Biochemist: Which surface of the target, a bacterial peptidoglycan-binding protein, does this nanobody cover? I number each chain sequentially, with no antibody scheme.

Target: MEPGHMPAPNPHTALGASVGNEQTNAHADILWVKQALRDLGRYNPQRETLPFIDRMLLEAVRAYQRDRGLRVDGLLRPGGPTEACLRVECARVPRRPLP

Starting nanobody: QVQLQESGGGLVQPGGSLRLSCAASGFTFSRFSMYWVRQAPEKGLEWVSTIDPTGSSAYYKDSVKGRFTVSRDNAKNTLYLQMNSLKPEDAAQYYCAKNEYNEDDEDPFEPFLGYRGQGTQVTVSS

Predicted starting complex, target first:
């Protein structure tokens, strides 16, 4: 029997589009990626978090991909291996607020 | 070659309204989130608003929420910013922008401004 599943309000459960240089970079997707890498201690901005791709973020994505044996391309496709790895790992660590 | 051109700025009194436009060419406009940013004299660049590729979701800096409305017409490759209840602190050069990293940028947190227009000036004076 599948439990009665009421959809929760749905903040951000999956990338809506690709994130990376020259990608769609939807607002909610960028903020999710920034928060995910922040939670893992890999994205540590010194200023207010803006809804933009920046160099530190792209470098953090590439470093994460390298450390996990993923394709080091600086991109996250919806449902791709980088998103999947981030979601698994972030579920296991406490949230670190973005500034 | 990406081209963005803002228009619609001008001089208004406090409480007035302006509608900014941004004509886009050289890229598939409907694929990208688009941004309004502004810069006042002696201040850094400030994010104002974001709109998703389809125009179905829009986001605003808290200080403009409820007064500004961003919209887009993907058939016309045009981005808009309706500004109501203008205040002196809204005076700035306004730019539309496409967020794309340029490896020559020296500031790791600077918004990607390699793809923005020349801007349009909004002046609010009593």
């Amino acid at each position: 029997m599948e439990p009665g599943h009421m959809p929760a309000p749905n903040p951000h459960t999956a990338l809506g589009a690709s994130v990376g240089n020259e990608q769609t970079n939807a607002h909610a997707d960028i903020l999710w990626v920034k928060q995910a890498l922040r939670d893992l201690g890999r994205y540590n901005p010194q200023r207010e978090t803006l809804p933009f791709i920046d160099r530190m973020l792209l470098e953090a994505v590439r470093a994460y991909q390298r450390d996990r044996g993923l394709r080091v391309d600086g991109l996250l496709r919806p449902g791709g291996p980088t998103e999947a790895c981030l979601r698994v790992e972030c579920a296991r660590v406490p949230r670190r607020p973005l500034p | 070659q990406v081209q963005l051109q803002e228009s619609g700025g001008g001089l208004v009194q406090p409480g007035g309204s302006l509608r900014l436009s941004c004509a886009a060419s050289g890229f598939t406009f409907s694929r990208f989130s688009m941004y309004w940013v502004r810069q006042a004299p002696e201040k850094g660049l400030e994010w104002v608003s974001t709109i998703d590729p389809t125009g179905s979701s829009a986001y605003y800096k808290d200080s403009v929420k409820g007064r500004f409305t961003v919209s887009r017409d993907n058939a016309k490759n045009t981005l808009y910013l309706q500004m109501n209840s203008l205040k002196p602190e809204d005076a700035a050069q306004y730019y539309c922008a496409k967020n794309e990293y340029n490896e020559d940028d020296e500031d790791p947190f600077e918004p990607f401004l390699g793809y923005r227009g020349q801007g349009t000036q909004v002046t609010v004076s009593s």

Structural biologist: Mostly two loops and their adjoining helices, around target N21 to H27 and R47 to L58. The binder's CDR1 and CDR2 meet the first stretch, framework W47 lies against target H27, P51 and F52, and CDR3 spans both stretches. All the structures and outcomes here are computed predictions, untested by experiment.

Biochemist: Are the binder swaps N99Y+D105E+F109R+P111L favourable or unfavourable for binding?

Structural biologist: Unfavourable, by prediction. Originally, binder N99 hydrogen-bonds to the target's I53 backbone and joins P111 against target F52. Binder F109 rests on target R47, and D105 grazes target R55. The variant has no reliable pose. Tyrosine might crowd the site and arginine might repel R47, but no swap can be blamed individually. The start remains our baseline.

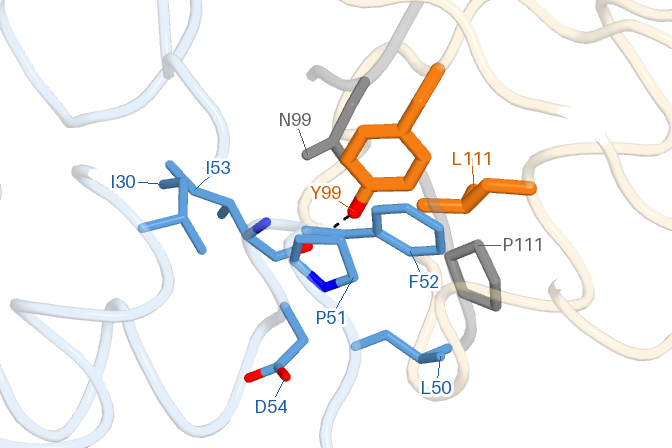
Binder swaps N99Y+P111L near target F52 and I53, with old side chains gray, new ones orange and target residues blue. In every panel, a dashed line is a polar contact in that particular model; the text follows the consensus of the predictions, so the two can differ.

Biochemist: What's the likely effect of P108Y+F109Q?

Structural biologist: No real change is predicted. Binder P108 only brushes target D54, whereas tyrosine reaches target R55, M56 and E59. Glutamine at 109 trades target R47 for M56 and a hydrogen bond to the Q46 backbone. The added contacts bring no evident advantage, so the baseline stays.

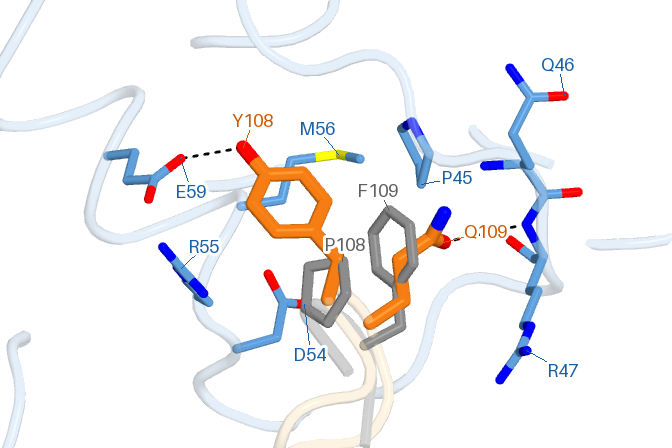
P108Y+F109Q beside target Q46, R47, R55, M56 and E59.

Biochemist: Does the F112P design bind more tightly than the baseline?

Structural biologist: No, predicted binding is essentially unchanged, and the swap isn't kept. Binder F112 lies against target D54, while proline just skims target F52 and I53. Elsewhere, binder Y35 gains target P51 and binder V37 gains F52. The aromatic ring seems dispensable.

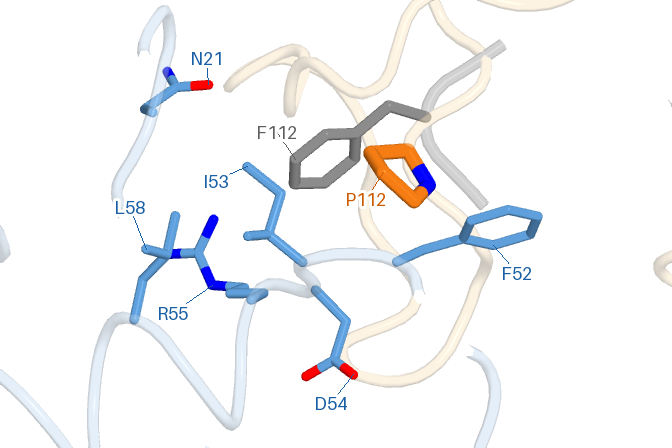
F112P near target F52, I53 and D54.

Biochemist: Is D107E+F112H favourable or unfavourable?

Structural biologist: Neither; it looks neutral in the prediction and is set aside. Neither acid at binder 107 holds a steady contact, and histidine at 112 only grazes target I53 and D54. Binder Y35 and V37 make the same gains as before, and T50 hydrogen-bonds to target H27, without net benefit.

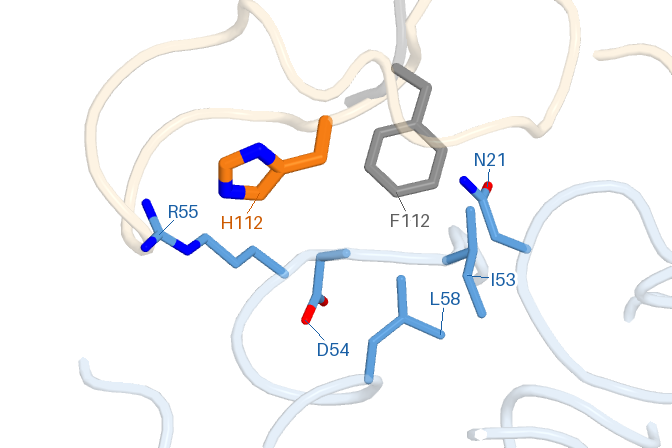
F112H near target I53 and D54.

Biochemist: What should I expect from E110L?

Structural biologist: A predicted loss in binding. Binder E110 has only a marginal contact with target R47, and the leucine design can't be placed with confidence. Losing a charge attraction could matter, but so faint a contact doesn't really explain the result.

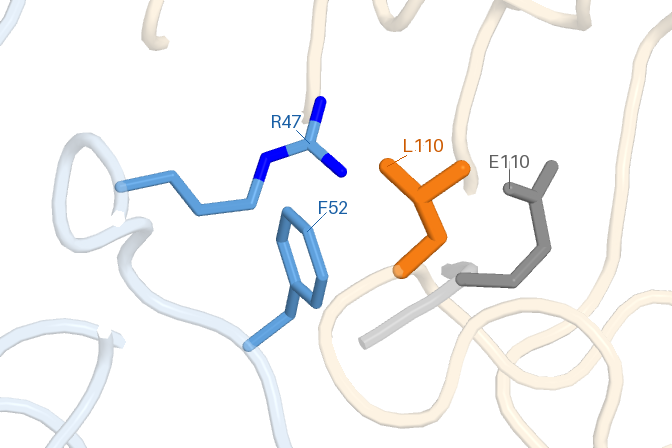
E110L with target R47 and F52.

Biochemist: Does Y101P+P108Y tighten binding?

Structural biologist: No; modelled binding is weaker. Binder Y101 lies against target R55 and L58, hydrogen-bonds to R55, and bonds through its backbone to target N21. No dependable pose emerges for the variant. I suspect the proline, which lacks a backbone NH, since P108Y is tolerated alongside F109Q, but this pair doesn't isolate it.

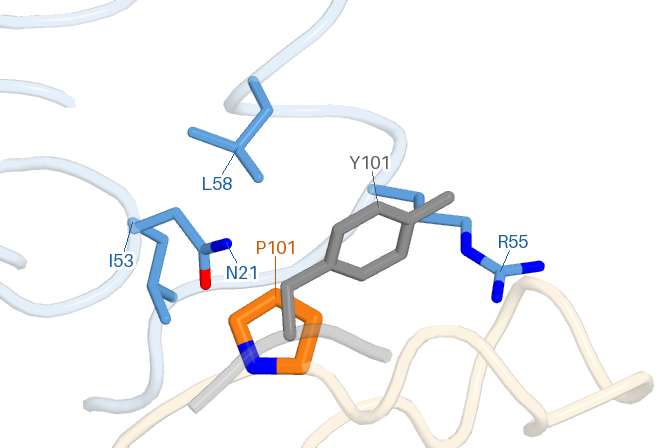
Y101P among target N21, R55 and L58.

Biochemist: Does T50L+Y101W help or hurt?

Structural biologist: It's predicted to hurt badly. Binder T50 sits against target H27, and Y101 against target R55 and L58. Both swaps add bulk at existing contacts, so crowding is plausible, though there is no trustworthy pose to show it.

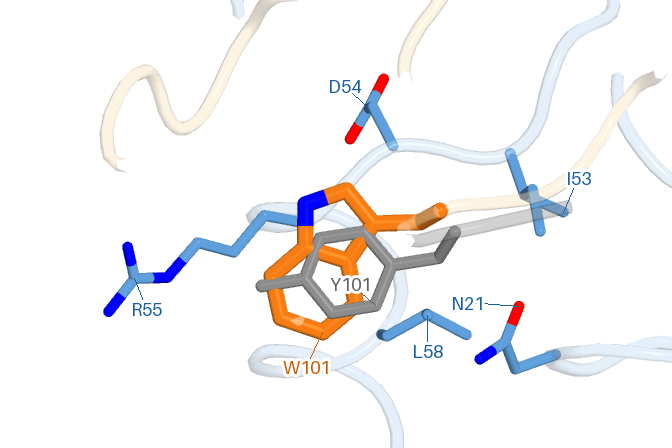
Y101W with target N21, D54, R55 and L58.

Biochemist: What's the likely effect of Y59L?

Structural biologist: A loss in computed binding. Binder Y59, in CDR2, rests on target H27, and with leucine the placement becomes uncertain. A flat aromatic ring may suit this patch better than a branched aliphatic chain. The baseline is still the starting design.

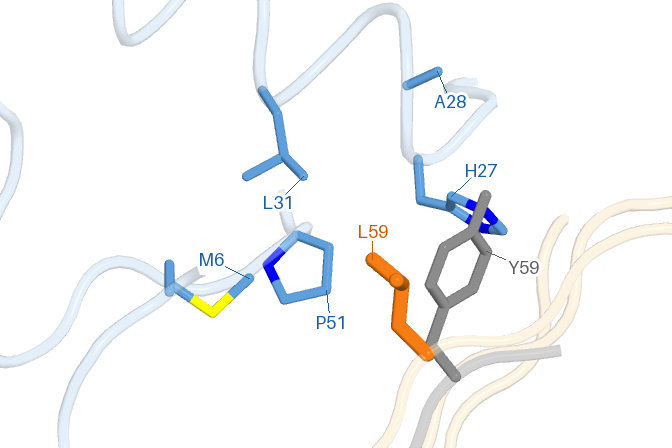
Y59L near target H27 and P51.

Biochemist: Does the E100D design bind more tightly?

Structural biologist: Yes, it's predicted to, and it becomes the baseline. Binder E100, in CDR3, puts its negative charge close to target E22. Aspartate keeps the charge and the contact, but hydrogen-bonds to the E22 backbone, and its shorter reach probably eases the repulsion. Binder F32 also gains E22, V37 meets target F52, and T50 hydrogen-bonds to target H27.

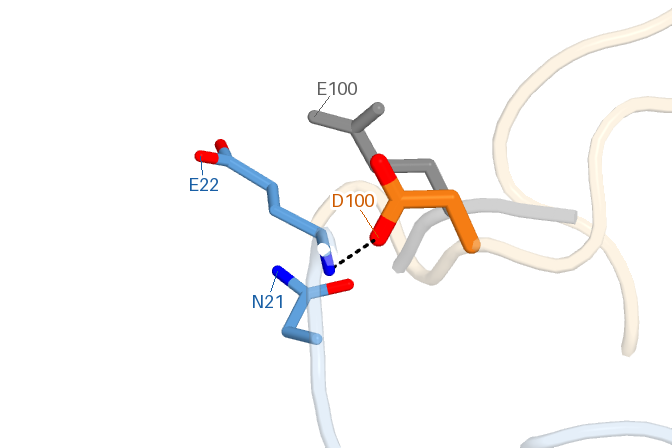
E100D beside target N21 and E22.

Biochemist: On that baseline, is Y101W alone favourable or unfavourable?

Structural biologist: Unfavourable, the prediction says. Tryptophan preserves tyrosine's backbone hydrogen bond to target N21 and its contact with R55, but loses L58. The larger ring apparently fits less well against that hydrophobic target side chain.

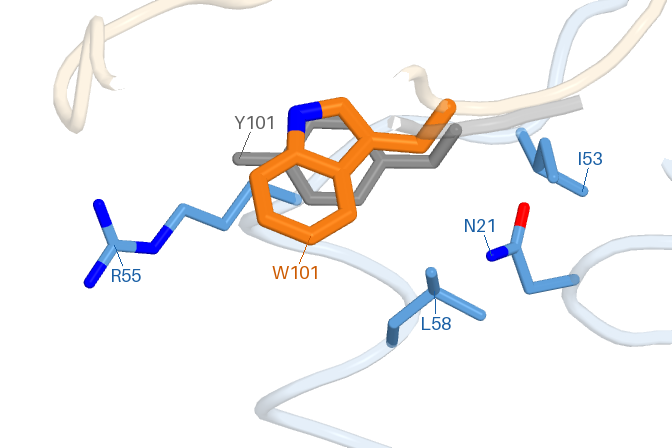
Y101W among target N21, I53, R55 and L58.

Biochemist: What is Y101P+E103D likely to do?

Structural biologist: Cause a large predicted loss. Binder E103 scarcely reaches target R62, whereas Y101 engages target N21, R55 and L58. The variant has no settled pose. Both designs with proline at 101 fare poorly, suggesting that the backbone bond to N21 matters, although each carries another swap.

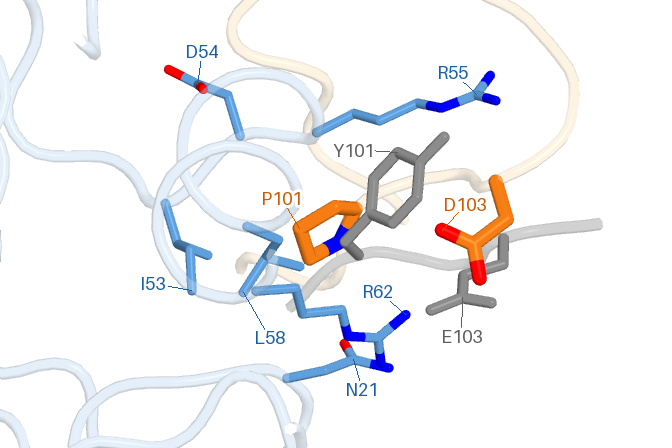
Y101P+E103D near target N21, R55, L58 and R62.

Biochemist: Does S33G give tighter binding than the baseline?

Structural biologist: No; expected binding is far weaker. Binder S33, in CDR1, hydrogen-bonds to the target's T24 backbone through both its own backbone and its hydroxyl. Glycine removes the hydroxyl and adds flexibility, which may undo both bonds. The design can't be positioned reliably.

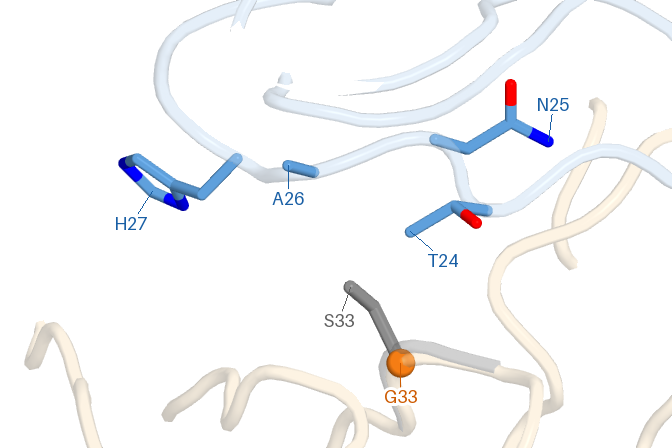
S33G, laid onto the earlier design's pose, beside target T24 and N25.

Biochemist: Is D100R+Y101I+D105Y+E110L favourable or unfavourable?

Structural biologist: Favourable, as modelled, and all four enter the baseline. Binder R100 loses aspartate's hydrogen bond but stays against target E22, now with a complementary charge. I101 keeps the backbone bond to target N21 and nestles against N21 and L58. Binder 105, previously unengaged, bonds through its backbone to target R55, while L110 now brushes target F52, D54 and R55.

Elsewhere, binder F32 shifts from target E22 to T24, and binder W47 from target H27 to L50. Binder D52 picks up H27, and V37 leaves target F52. No single swap earns the credit, and E110L, harmful alone earlier, may merely be tolerated here.

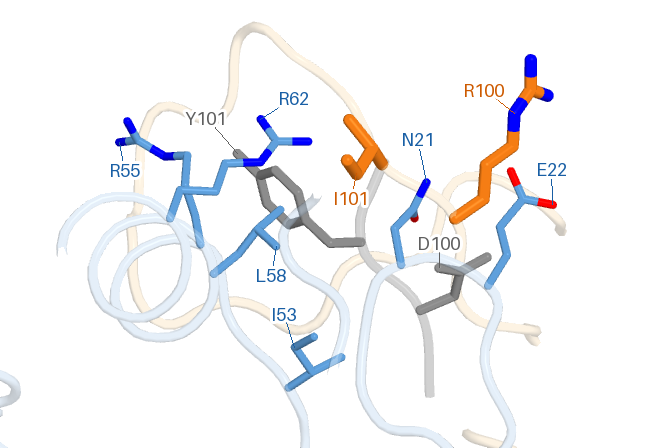
D100R+Y101I with target N21, E22, R55 and L58.

Biochemist: What's the likely effect of N99K+P111W?

Structural biologist: A steep drop in predicted binding. In this baseline, binder N99 hydrogen-bonds to target N25 and the E22 backbone, and P111 rests on target F52. Both replacements are larger and may not fit, but without a credible pose I can't separate their effects.

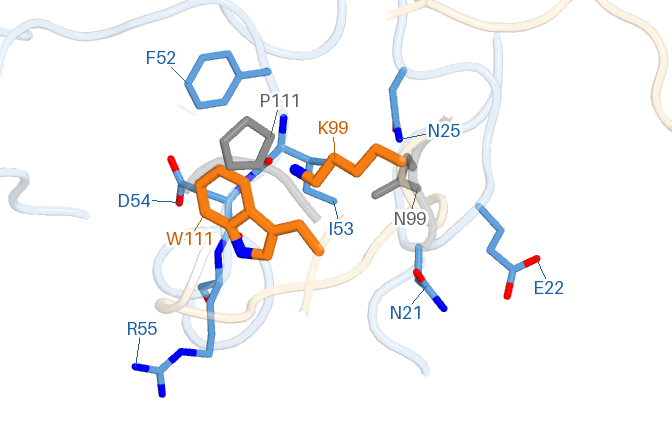
N99K+P111W, laid onto the earlier design's pose, near target E22, N25 and F52.

Biochemist: Does the S56G+F112G design bind more tightly?

Structural biologist: Yes, computed binding improves, making this the baseline. Binder 56, in CDR2, has no stable contact before or after. Glycine at 112 gives up target D54 and R55 and only skims I53. Meanwhile binder I101 gains target I53 and D54, and R100 forms a salt bridge with target E22. Removing the ring may let CDR3 settle closer. However, proline and histidine at 112 bring no gain in the earlier designs, so glycine itself, the changed neighbours or S56G could matter.

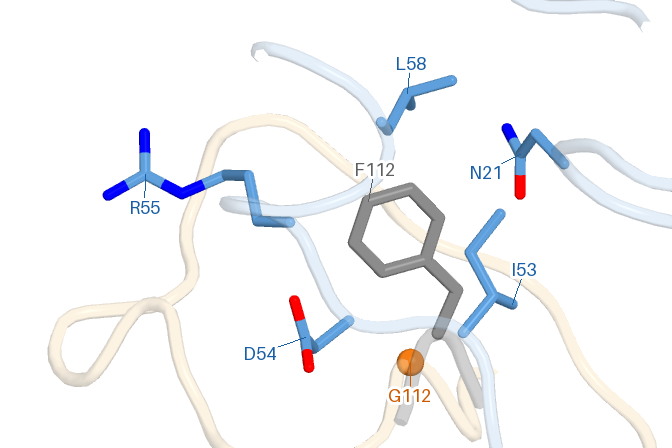
F112G near target I53, D54 and R55.

Biochemist: Is D52S+S57Q+P111F+Y115T favourable or unfavourable?

Structural biologist: Strongly unfavourable, by prediction. Binder D52 and S57 both touch and hydrogen-bond to target H27, D52 through its backbone. Binder P111 meets target F52, and Y115 hydrogen-bonds to target E22. The variant has no convincing pose, perhaps because three patches are disturbed at once.

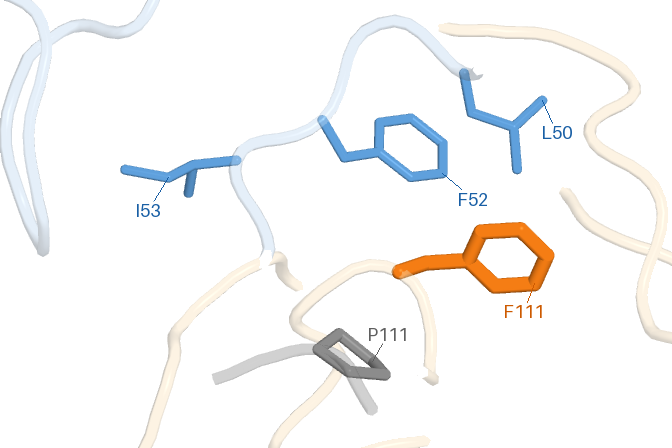
P111F beside target L50, F52 and I53.

Biochemist: Which design is best overall?

Structural biologist: The one carrying S56G+E100R+Y101I+D105Y+E110L+F112G. It is predicted to bind far better than the start, with a confidently modelled interface.

Final nanobody: QVQLQESGGGLVQPGGSLRLSCAASGFTFSRFSMYWVRQAPEKGLEWVSTIDPTGGSAYYKDSVKGRFTVSRDNAKNTLYLQMNSLKPEDAAQYYCAKNRINEDYEDPFLPGLGYRGQGTQVTVSS

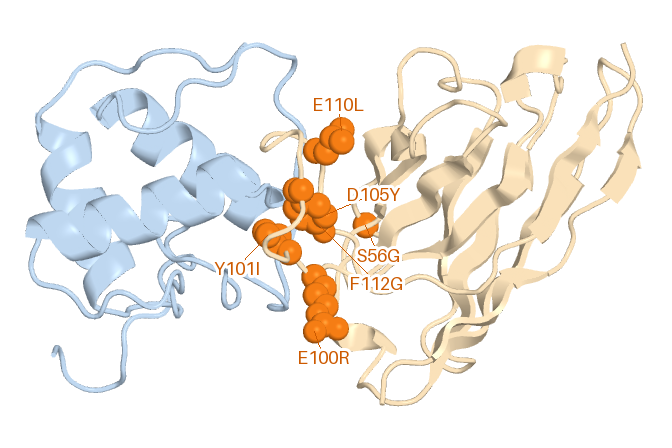
The final complex, with the target pale blue, the binder pale orange and side chains that differ from the start as orange spheres.

Biochemist: So what does this target want from a binder?

Structural biologist: Along the target's N21 to N25 loop, the predictions favour hydrogen bonds from small polar residues, binder S33 and N99. Target E22 is best served in the design with binder R100 and Y115, though simply shortening the acid at 100 helps. Binder 101 appears to need a backbone NH for target N21 and a hydrophobic side chain that reaches L58, as isoleucine does.

Target H27 is met by compact polar residues, binder T50, D52 and S57. The hydrophobic target stretch from L50 to F52 takes rings: binder Y35, W47, Y59 and P111. In the final design, binder D107 also pairs with target R47, and binder P108 and F109 cover target M56, while 112 needs no side chain.

The predictions argue against glycine at binder 33, leucine at 59, and tryptophan or proline at 101. Extra bulk at 50, 99 or 111 also looks risky, although that evidence, like the case against proline, comes only from combined swaps.